# A nanobody against the aromatic face of glutaredoxin

A tryptophan sits in a loop of glutaredoxin, a small redox protein, offering its broad indole ring to the nanobody in this design run. Around it lies a site rich in aromatic rings and leucines.

Target sequence: MTETVKVTITQFKWAGKLGPFRIKTTCNECDLTTTILNGLMVNELKDKNVDLEIKPWLDNLFYCLLRGAWHAPIVMVNGKKFHQFSYRQPLFNKQKLLELVDSLGKEG

Starting nanobody: QVQLQESGGGLVQPGGSLRLSCAASGRISGFYIWSWFRQAPGKEREFVATASSIDGRTFYADSVQGRFTVSRDNAKNTVYLQMNSLKPEDTAVYYCAILPLSADSYGGFYWGQGTQVTVSS

Predicted complex (target, then binder):
């Protein structure tokens, strides 16, 4: 166990349900984001005090909207929006995420 | 393809009221989420209020809770935002947005063109 502060990374992907409606289509950017985040967990982050959560956006719709996140894929760090999809930046910046995680882990 | 047109914006004094309308044209089928967002100059677009066509739930950002009310007229494919007790901080372009919930959805809101609300003495 490290002495660093635990950091939680959460991806919200285009998935989930609301009432009788359930999303059945795949989001390519969501799947790629998941693949990249899983890769970070086994490589760059494997020895760090970091948790990764993958959650359906629709089940968490209002939680995300209140935090300024309305377009999956969304990446949050400790409950704060780090990235959401846009046509200008469809995927999160890997280096900036790693820098943020390191910074937050040292604040303990 | 859905087209959204907001109306009802304008200049109002602090403490005043406005009612915004958002009419949808084009084909809307299935379930959808109607939302109001706003964007003040130099700031990110922020969530204001939402209404679900699935279960009728409404939800509001803390900054407008108790002052704004969203409602729908399903027969007219129109959603409204009643804004009461307006403050200078409410000054923004207000956008209507709709998120279709269907098998063919791609996870994005369709946005209207926006309507300006200015709260100034």
């Amino acid at each position: 166990m490290t002495e660093t502060v635990k950091v939680t990374i959460t991806q919200f992907k285009w998935a989930g349900k609301l009432g009788p409606f359930r999303i059945k289509t795949t989001c390519n950017e969501c799947d790629l984001t998941t693949t990249i985040l899983n890769g970070l967990m086994v490589n760059e982050l494997k020895d760090k005090n970091v948790d990764l959560e993958i959650k359906p956006w629709l089940d968490n719709l209002f939680y995300c909207l209140l935090r300024g996140a309305w377009h999956a894929p969304i990446v949050m760090v400790n409950g704060k929006k780090f990235h959401q999809f846009s046509y200008r930046q469809p995927l999160f910046n890997k280096q900036k995420l790693l820098e943020l995680v390191d910074s937050l882990g040292k604040e303990g | 393809q859905v087209q959204l047109q907001e109306s009802g914006g304008g200049l109002v004094q602090p403490g005043g009221s406005l009612r915004l309308s958002c009419a949808a044209s084009g084909r809307i089928s299935g379930f959808y989420i109607w939302s109001w967002f706003r964007q003040a100059p130099g700031k990110e677009r922020e969530f204001v209020a939402t209404a679900s066509s699935i279960d009728g739930r409404t939800f509001y950002a803390d900054s407008v809770q108790g002052r704004f009310t969203v409602s729908r007229d399903n027969a007219k494919n129109t959603v409204y935002l009643q804004m009461n007790s307006l403050k200078p901080e409410d000054t923004a372009v207000y956008y209507c947005a709709i998120l279709p919930l269907s098998a063919d959805s791609y996870g994005g809101f369709y946005w209207g063109q926006g309507t300006q609300v200015t709260v100034s003495s």

That tryptophan is the target's W70. The site also includes a helical face (W57, L58, L61, F62, L65, L66) and loops bearing W14, L18 and F21. Numbering runs sequentially along each chain, without an antibody scheme, and every change is to the nanobody. All structures and outcomes here were computed, with no affinity measured in an experiment.

## CDR3 and the target's loops

The first trial made L101Y/S102I/G107V in CDR3. L101 had rested on the target's F21 and L58, S102 grazed F21, and the backbone of G107 hydrogen-bonded to H71. Predicted affinity fell. V107 kept that bond and reached W14, but I102 found no steady partner and Y101 held only F21. Losing L58 may have mattered, though no single change can be blamed.

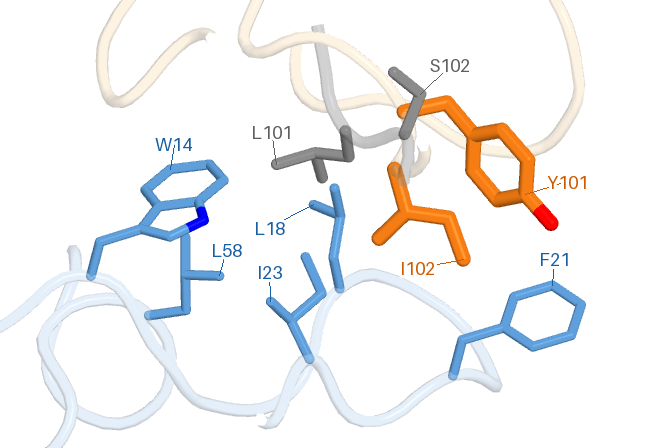
L101Y/S102I near the target's F21 and L58, with old side chains gray, new ones orange and target residues blue. Dashes in these pictures mark polar contacts in a single prediction; the discussion ignores those that don't recur across predictions.

P100D replaced a proline that only brushed the target's W14. The change was predicted to be tolerated, with no clear gain. D100 made no lasting contact, which may explain why a charge fitted there. The starting design remained the current lead.

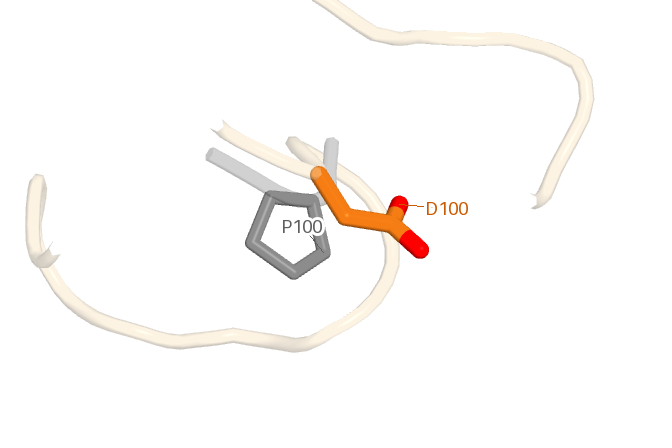
P100D, with no target residue near enough to be drawn.

L101K/S105A/G107S revisited L101 and G107, along with S105, which lay against the target's W14. This variant was expected to be a much weaker binder. K101 hardly reached L18 and F21, A105 lost W14, and S107 met W14 but gave up the H71 bond. A charge among greasy side chains is one plausible cause.

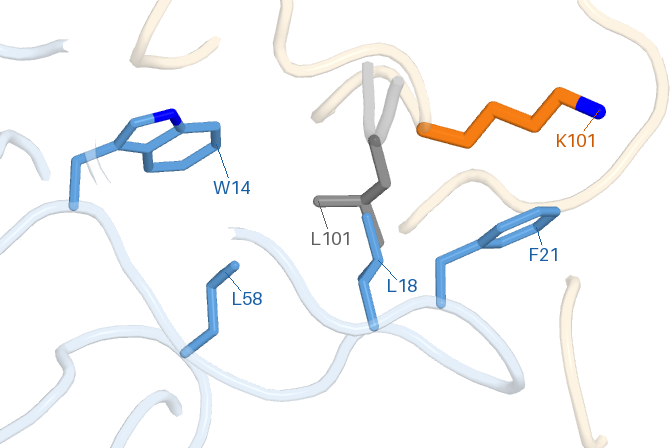
L101K beside the target's W14, L18, F21 and L58.

D104I removed an aspartate in marginal contact with the target's T25. Predicted affinity rose, making this the current lead. I104 itself only skimmed W14, but the binder's A103 gained a backbone hydrogen bond to W14, and its Y106 packed on C27 and bonded backbone to backbone with A72. The benefit probably came through the way the loop settled.

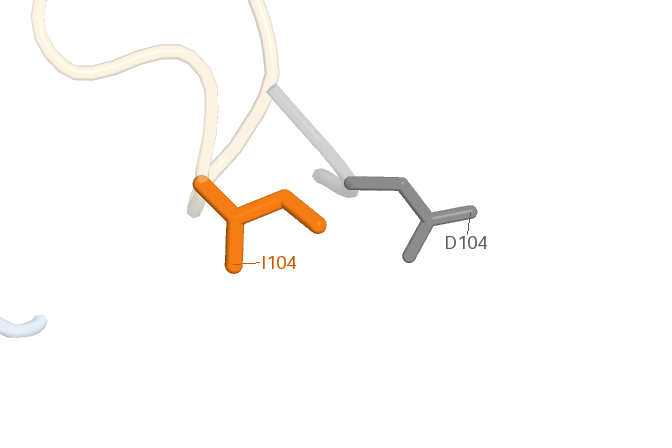
D104I, with the old binder laid onto the new pose and no target residue close enough to draw.

## Along the helical face

I33Y/P100D/L101M came next. In the current lead, I33 of CDR1 touched the target's L18 and L61, P100 had no steady partner, and L101 touched F21. The combination was predicted to be advantageous and was carried forward. Y33 extended to F62, M101 lay against L18 and I23, and D100 grazed L18, although the backbone bonds from A103 and Y106 disappeared. Fuller hydrophobic coverage is a likely explanation, with the credit undivided among the changes.

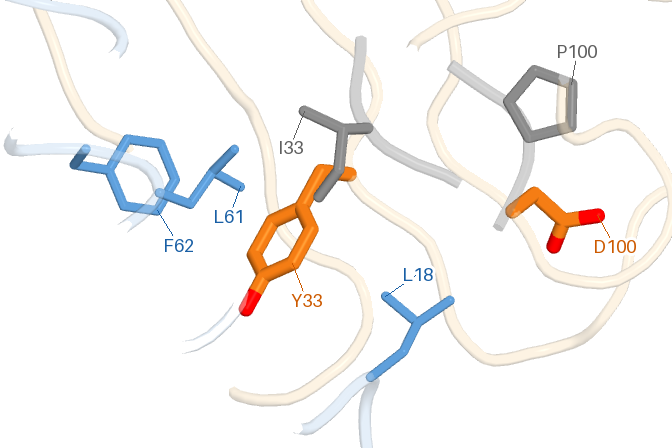
I33Y/P100D with the target's L18, L61 and F62.

F59Y/G107Q altered a CDR2 ring resting on the target's F62 and a glycine whose backbone bonded to H71 and A72. The result was superior by the score and became the current lead. Y59 stayed on F62, while Q107 traded those bonds for packing on W14 and C27. That new packing may have helped, but the glutamine was never tested alone.

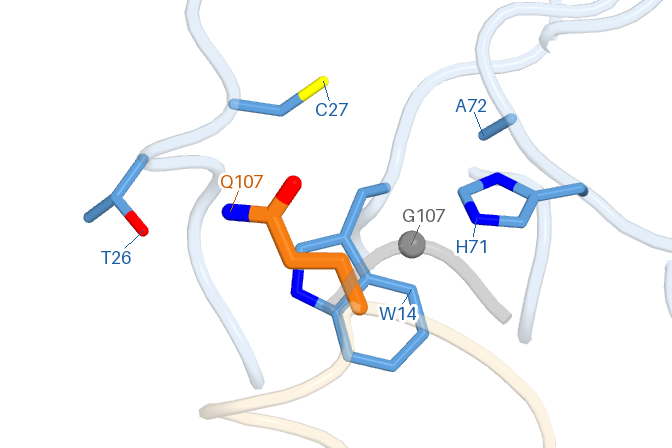
G107Q among the target's W14, T26, C27, H71 and A72.

F109I shrank the CDR3 side chain that spanned the target's W57, L65 and W70. Predicted affinity dropped sharply. The pose shifted, I109 made only glancing contact with W70 and H71, and the binder's F37 lost L65. A short, branched side chain apparently could not bridge helix and loop as the ring had.

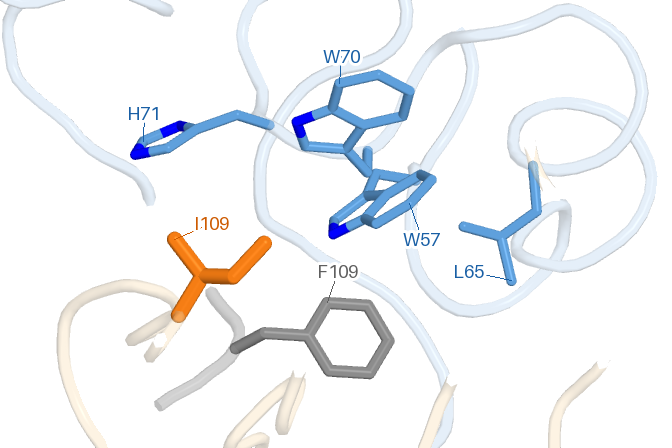
F109I with the target's W57, L65, W70 and H71.

Y33F took the hydroxyl off the tyrosine covering the target's L18, L61 and F62. This was predicted to be severely damaging. F33 kept the same partners, although the binder's F47 lost F62. The contacts do not explain so large an effect, since no hydrogen bond to the target had been seen for that hydroxyl.

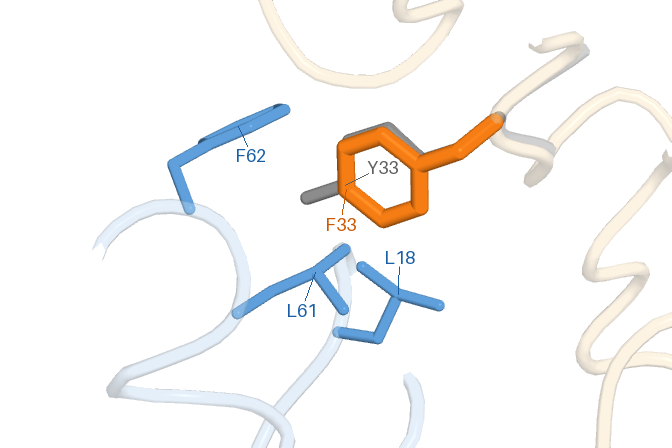
Y33F against the target's L18, L61 and F62.

Y59W/M101I/G108N changed Y59 on the target's F62, M101 on L18 and F21, and G108, which lay just within reach of W14 and W57. The variant was far inferior by the score. No reliable binding arrangement emerged, so crowding by the larger residues at 59 and 108 is only a guess.

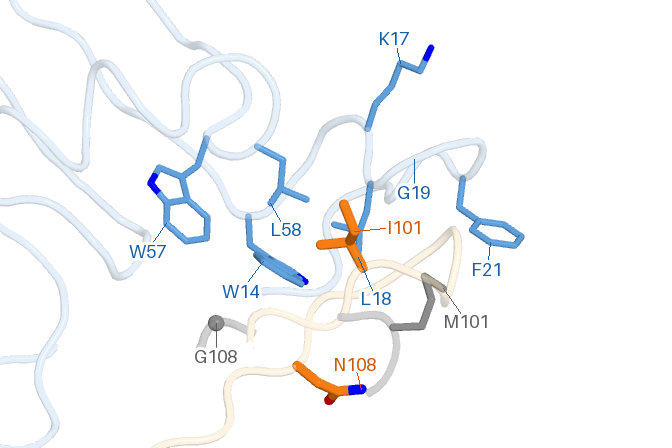
M101I/G108N laid onto the earlier design's pose, near the target's W14, L18, F21 and W57.

Y33F/T50G paired the hydroxyl deletion with removal of a CDR2 threonine side chain. Both original residues touched the target's F62, and Y33 also covered L18 and L61. Predicted affinity was much lower. F33 now sat on L61 and L65, G50 had no stable contact, and the binder's F31 left P20 and F21 for L18. Y33F had been costly alone, so the glycine's share is unclear.

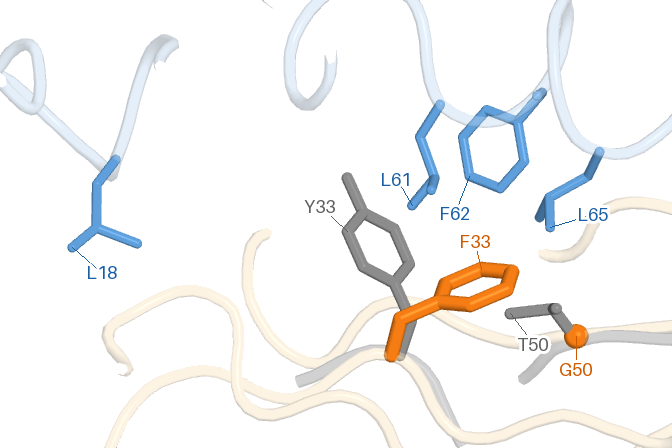
Y33F/T50G with the target's L18, L61, F62 and L65.

## Around the target's tryptophans

F109L put leucine in place of the ring lying between the target's W57, L65 and W70. It was expected to be a far weaker binder, and the complex could not be modelled with confidence. Like isoleucine, leucine is hydrophobic, which suggests that greasiness alone was insufficient here.

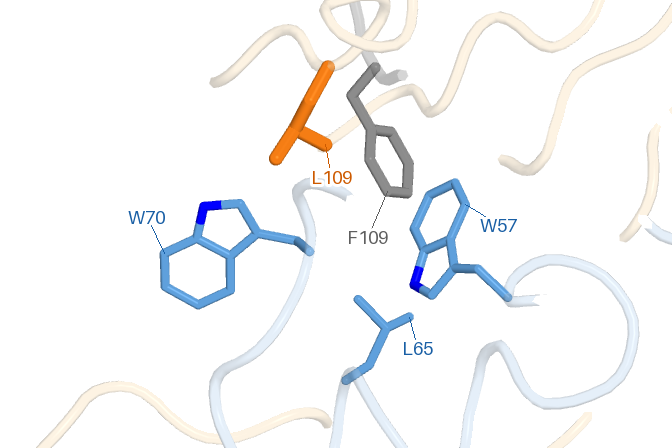
F109L beside the target's W57, L65 and W70.

M101F/I104W introduced aromatic rings where M101 had met the target's L18 and F21 and I104 had brushed W14 and I23. Predicted affinity fell steeply. W104 packed on I23, while F101 kept F21 but lost L18. The bulky pair may have fitted these loops poorly, though their effects were not separated.

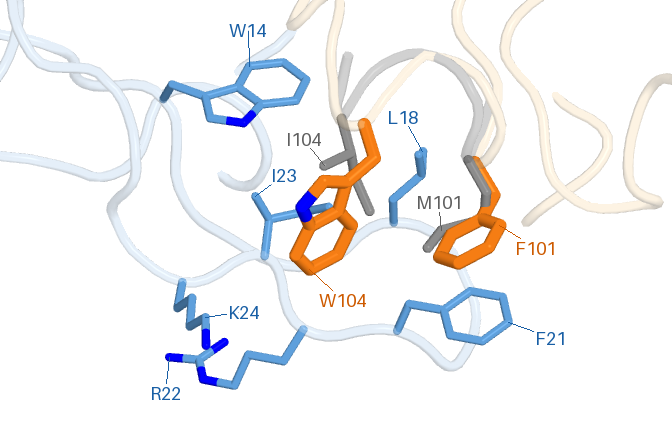
M101F/I104W near the target's W14, L18, F21 and I23.

A103G deleted a methyl group that sat on the target's W14. Predicted affinity was essentially unchanged, and the current lead stayed. G103 retained only a faint contact with W14, so the methyl probably contributed little.

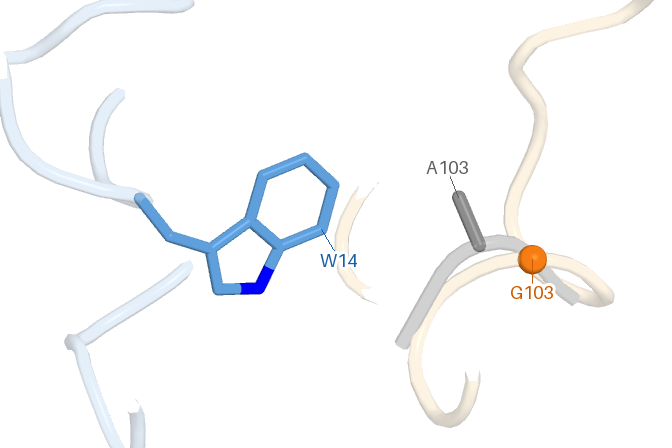
A103G next to the target's W14.

A103S/F109L changed that same alanine on W14 together with the phenylalanine on W57, L65 and W70. The pair was predicted to be highly damaging and gave no trustworthy pose. F109L had done the same alone, so little can be learned about the serine.

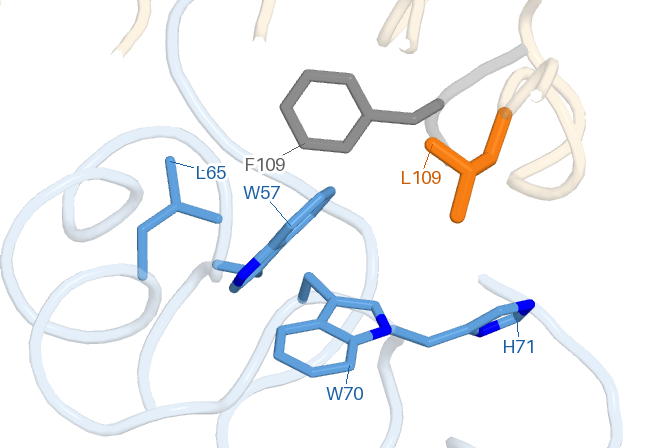
F109L with the target's W57, L65, W70 and H71.

T50V/F109M replaced the threonine on the target's F62 and, again, the ring spanning W57, L65 and W70. The design was markedly inferior by the score. V50 still touched F62, but M109 held only W70, and the framework's F37 and R45 lost L65 and W70 respectively. Given the other substitutions at 109, the missing ring is the likelier cause.

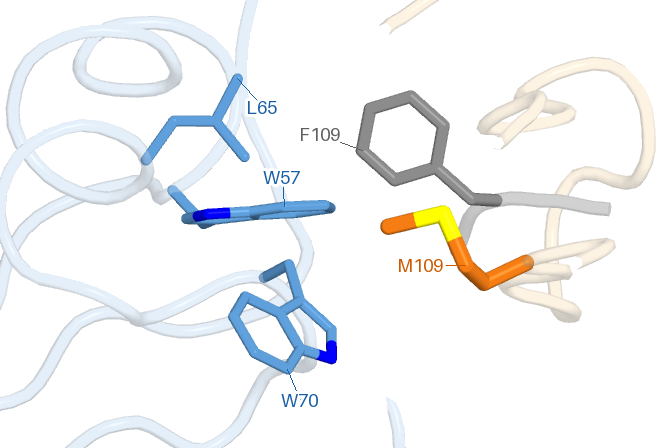
F109M alongside the target's W57, L65 and W70.

## From F62 out to the flanking loops

T50R put a long, charged side chain where threonine had nestled against the target's F62. Predicted affinity plunged, and no dependable pose was found. Arginine was probably too large and too polar for this spot on the hydrophobic helical face.

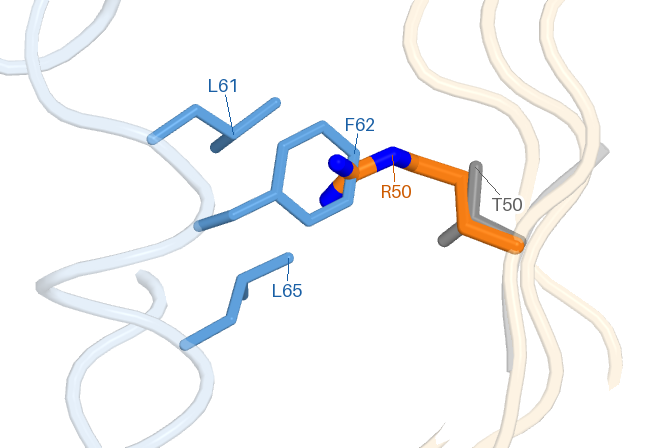
T50R laid onto the earlier design's pose, with the target's L61, F62 and L65.

Y33L exchanged the tyrosine on the target's L18, L61 and F62 for a smaller aliphatic residue. This variant was expected to be a much weaker binder. L33 kept L61 and F62 but missed L18, and the binder's F47 again lost F62. Phenylalanine had reached L18 and also fared badly, so the preference seems to be for tyrosine specifically.

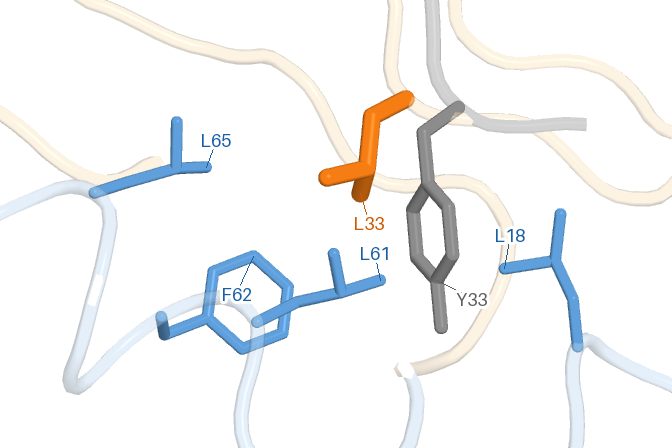
Y33L with the target's L18, L61, F62 and L65.

M101V/Q107Y shortened the methionine on the target's L18 and F21 and enlarged the glutamine on W14 and C27. Together they were predicted to be tolerated, without displacing the current lead. V101 kept only F21, while Y107 preserved both of the glutamine's partners. Either both positions had some latitude, or a gain at one offset a loss at the other.

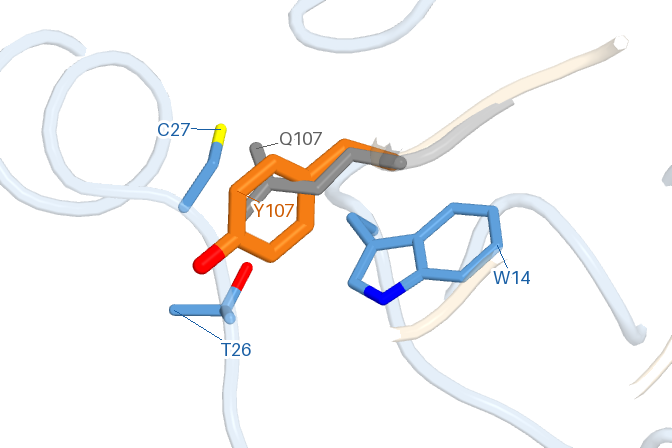
Q107Y beside the target's W14, T26 and C27.

F31M/F109H changed the CDR1 ring on the target's G19, P20 and F21 and the CDR3 ring on W57, L65 and W70. Predicted affinity was far lower. In a shifted pose, M31 touched L18 and F21, while H109 hydrogen-bonded to the backbone of W70 and packed on H71. The smaller, polar ring had left W57 and L65, a plausible cause, though F31M may have contributed.

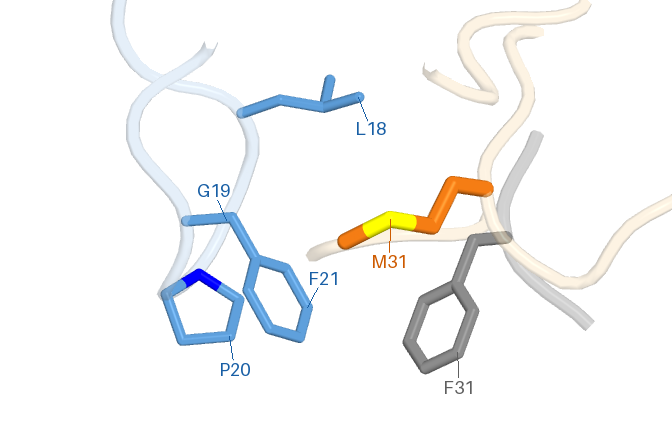
F31M near the target's L18, G19, P20 and F21, with the old binder laid onto the new pose.

## What this target wants from a binder

The best design came from the sixth trial and carried I33Y/F59Y/P100D/L101M/D104I/G107Q. It was far superior to the start by the score, with a confidently predicted interface.

Final nanobody: QVQLQESGGGLVQPGGSLRLSCAASGRISGFYYWSWFRQAPGKEREFVATASSIDGRTYYADSVQGRFTVSRDNAKNTVYLQMNSLKPEDTAVYYCAILDMSAISYQGFYWGQGTQVTVSS

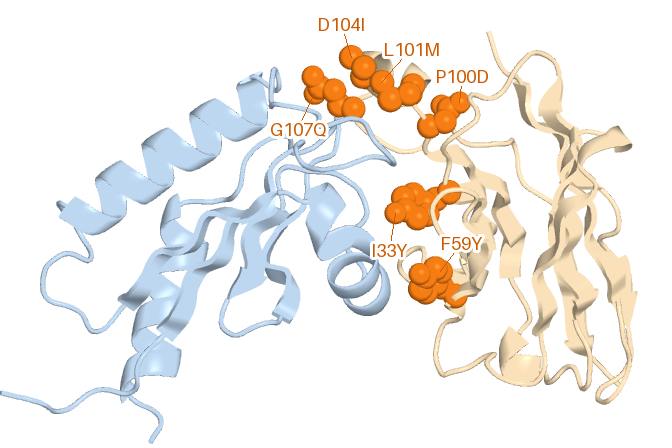
The whole final complex, with the target pale blue, the binder pale orange and side chains that differ from the start as orange spheres.

The predictions favor a broad hydrophobic interface with phenylalanine at binder position 109, bridging the target's W57, L65 and W70, and tyrosine at 33, covering L18, L61 and F62. Every replacement of either came with a large predicted loss. Beside the target's F62, they favor the compact T50 and the ring of Y59.

In CDR3, the modelled preference is for isoleucine over aspartate at 104. Methionine or valine at 101 and glutamine or tyrosine at 107 served in the pairings tried, while 100 accepted aspartate and 103 accepted glycine.

Other binder positions contributed contacts but were never varied alone. F31 lay on the target's G19 to F21, I54 on L18 and G19, and L99 on W14 and the helical face. From the framework, F47 also covered that face, F37, R45 and W111 surrounded W70, and E44 formed a salt bridge with K81.

The predictions argue against smaller or polar substitutes at 109, phenylalanine or leucine at 33, and arginine at 50. Less certainly, because they came with other changes, they also disfavor lysine or an aromatic ring at 101.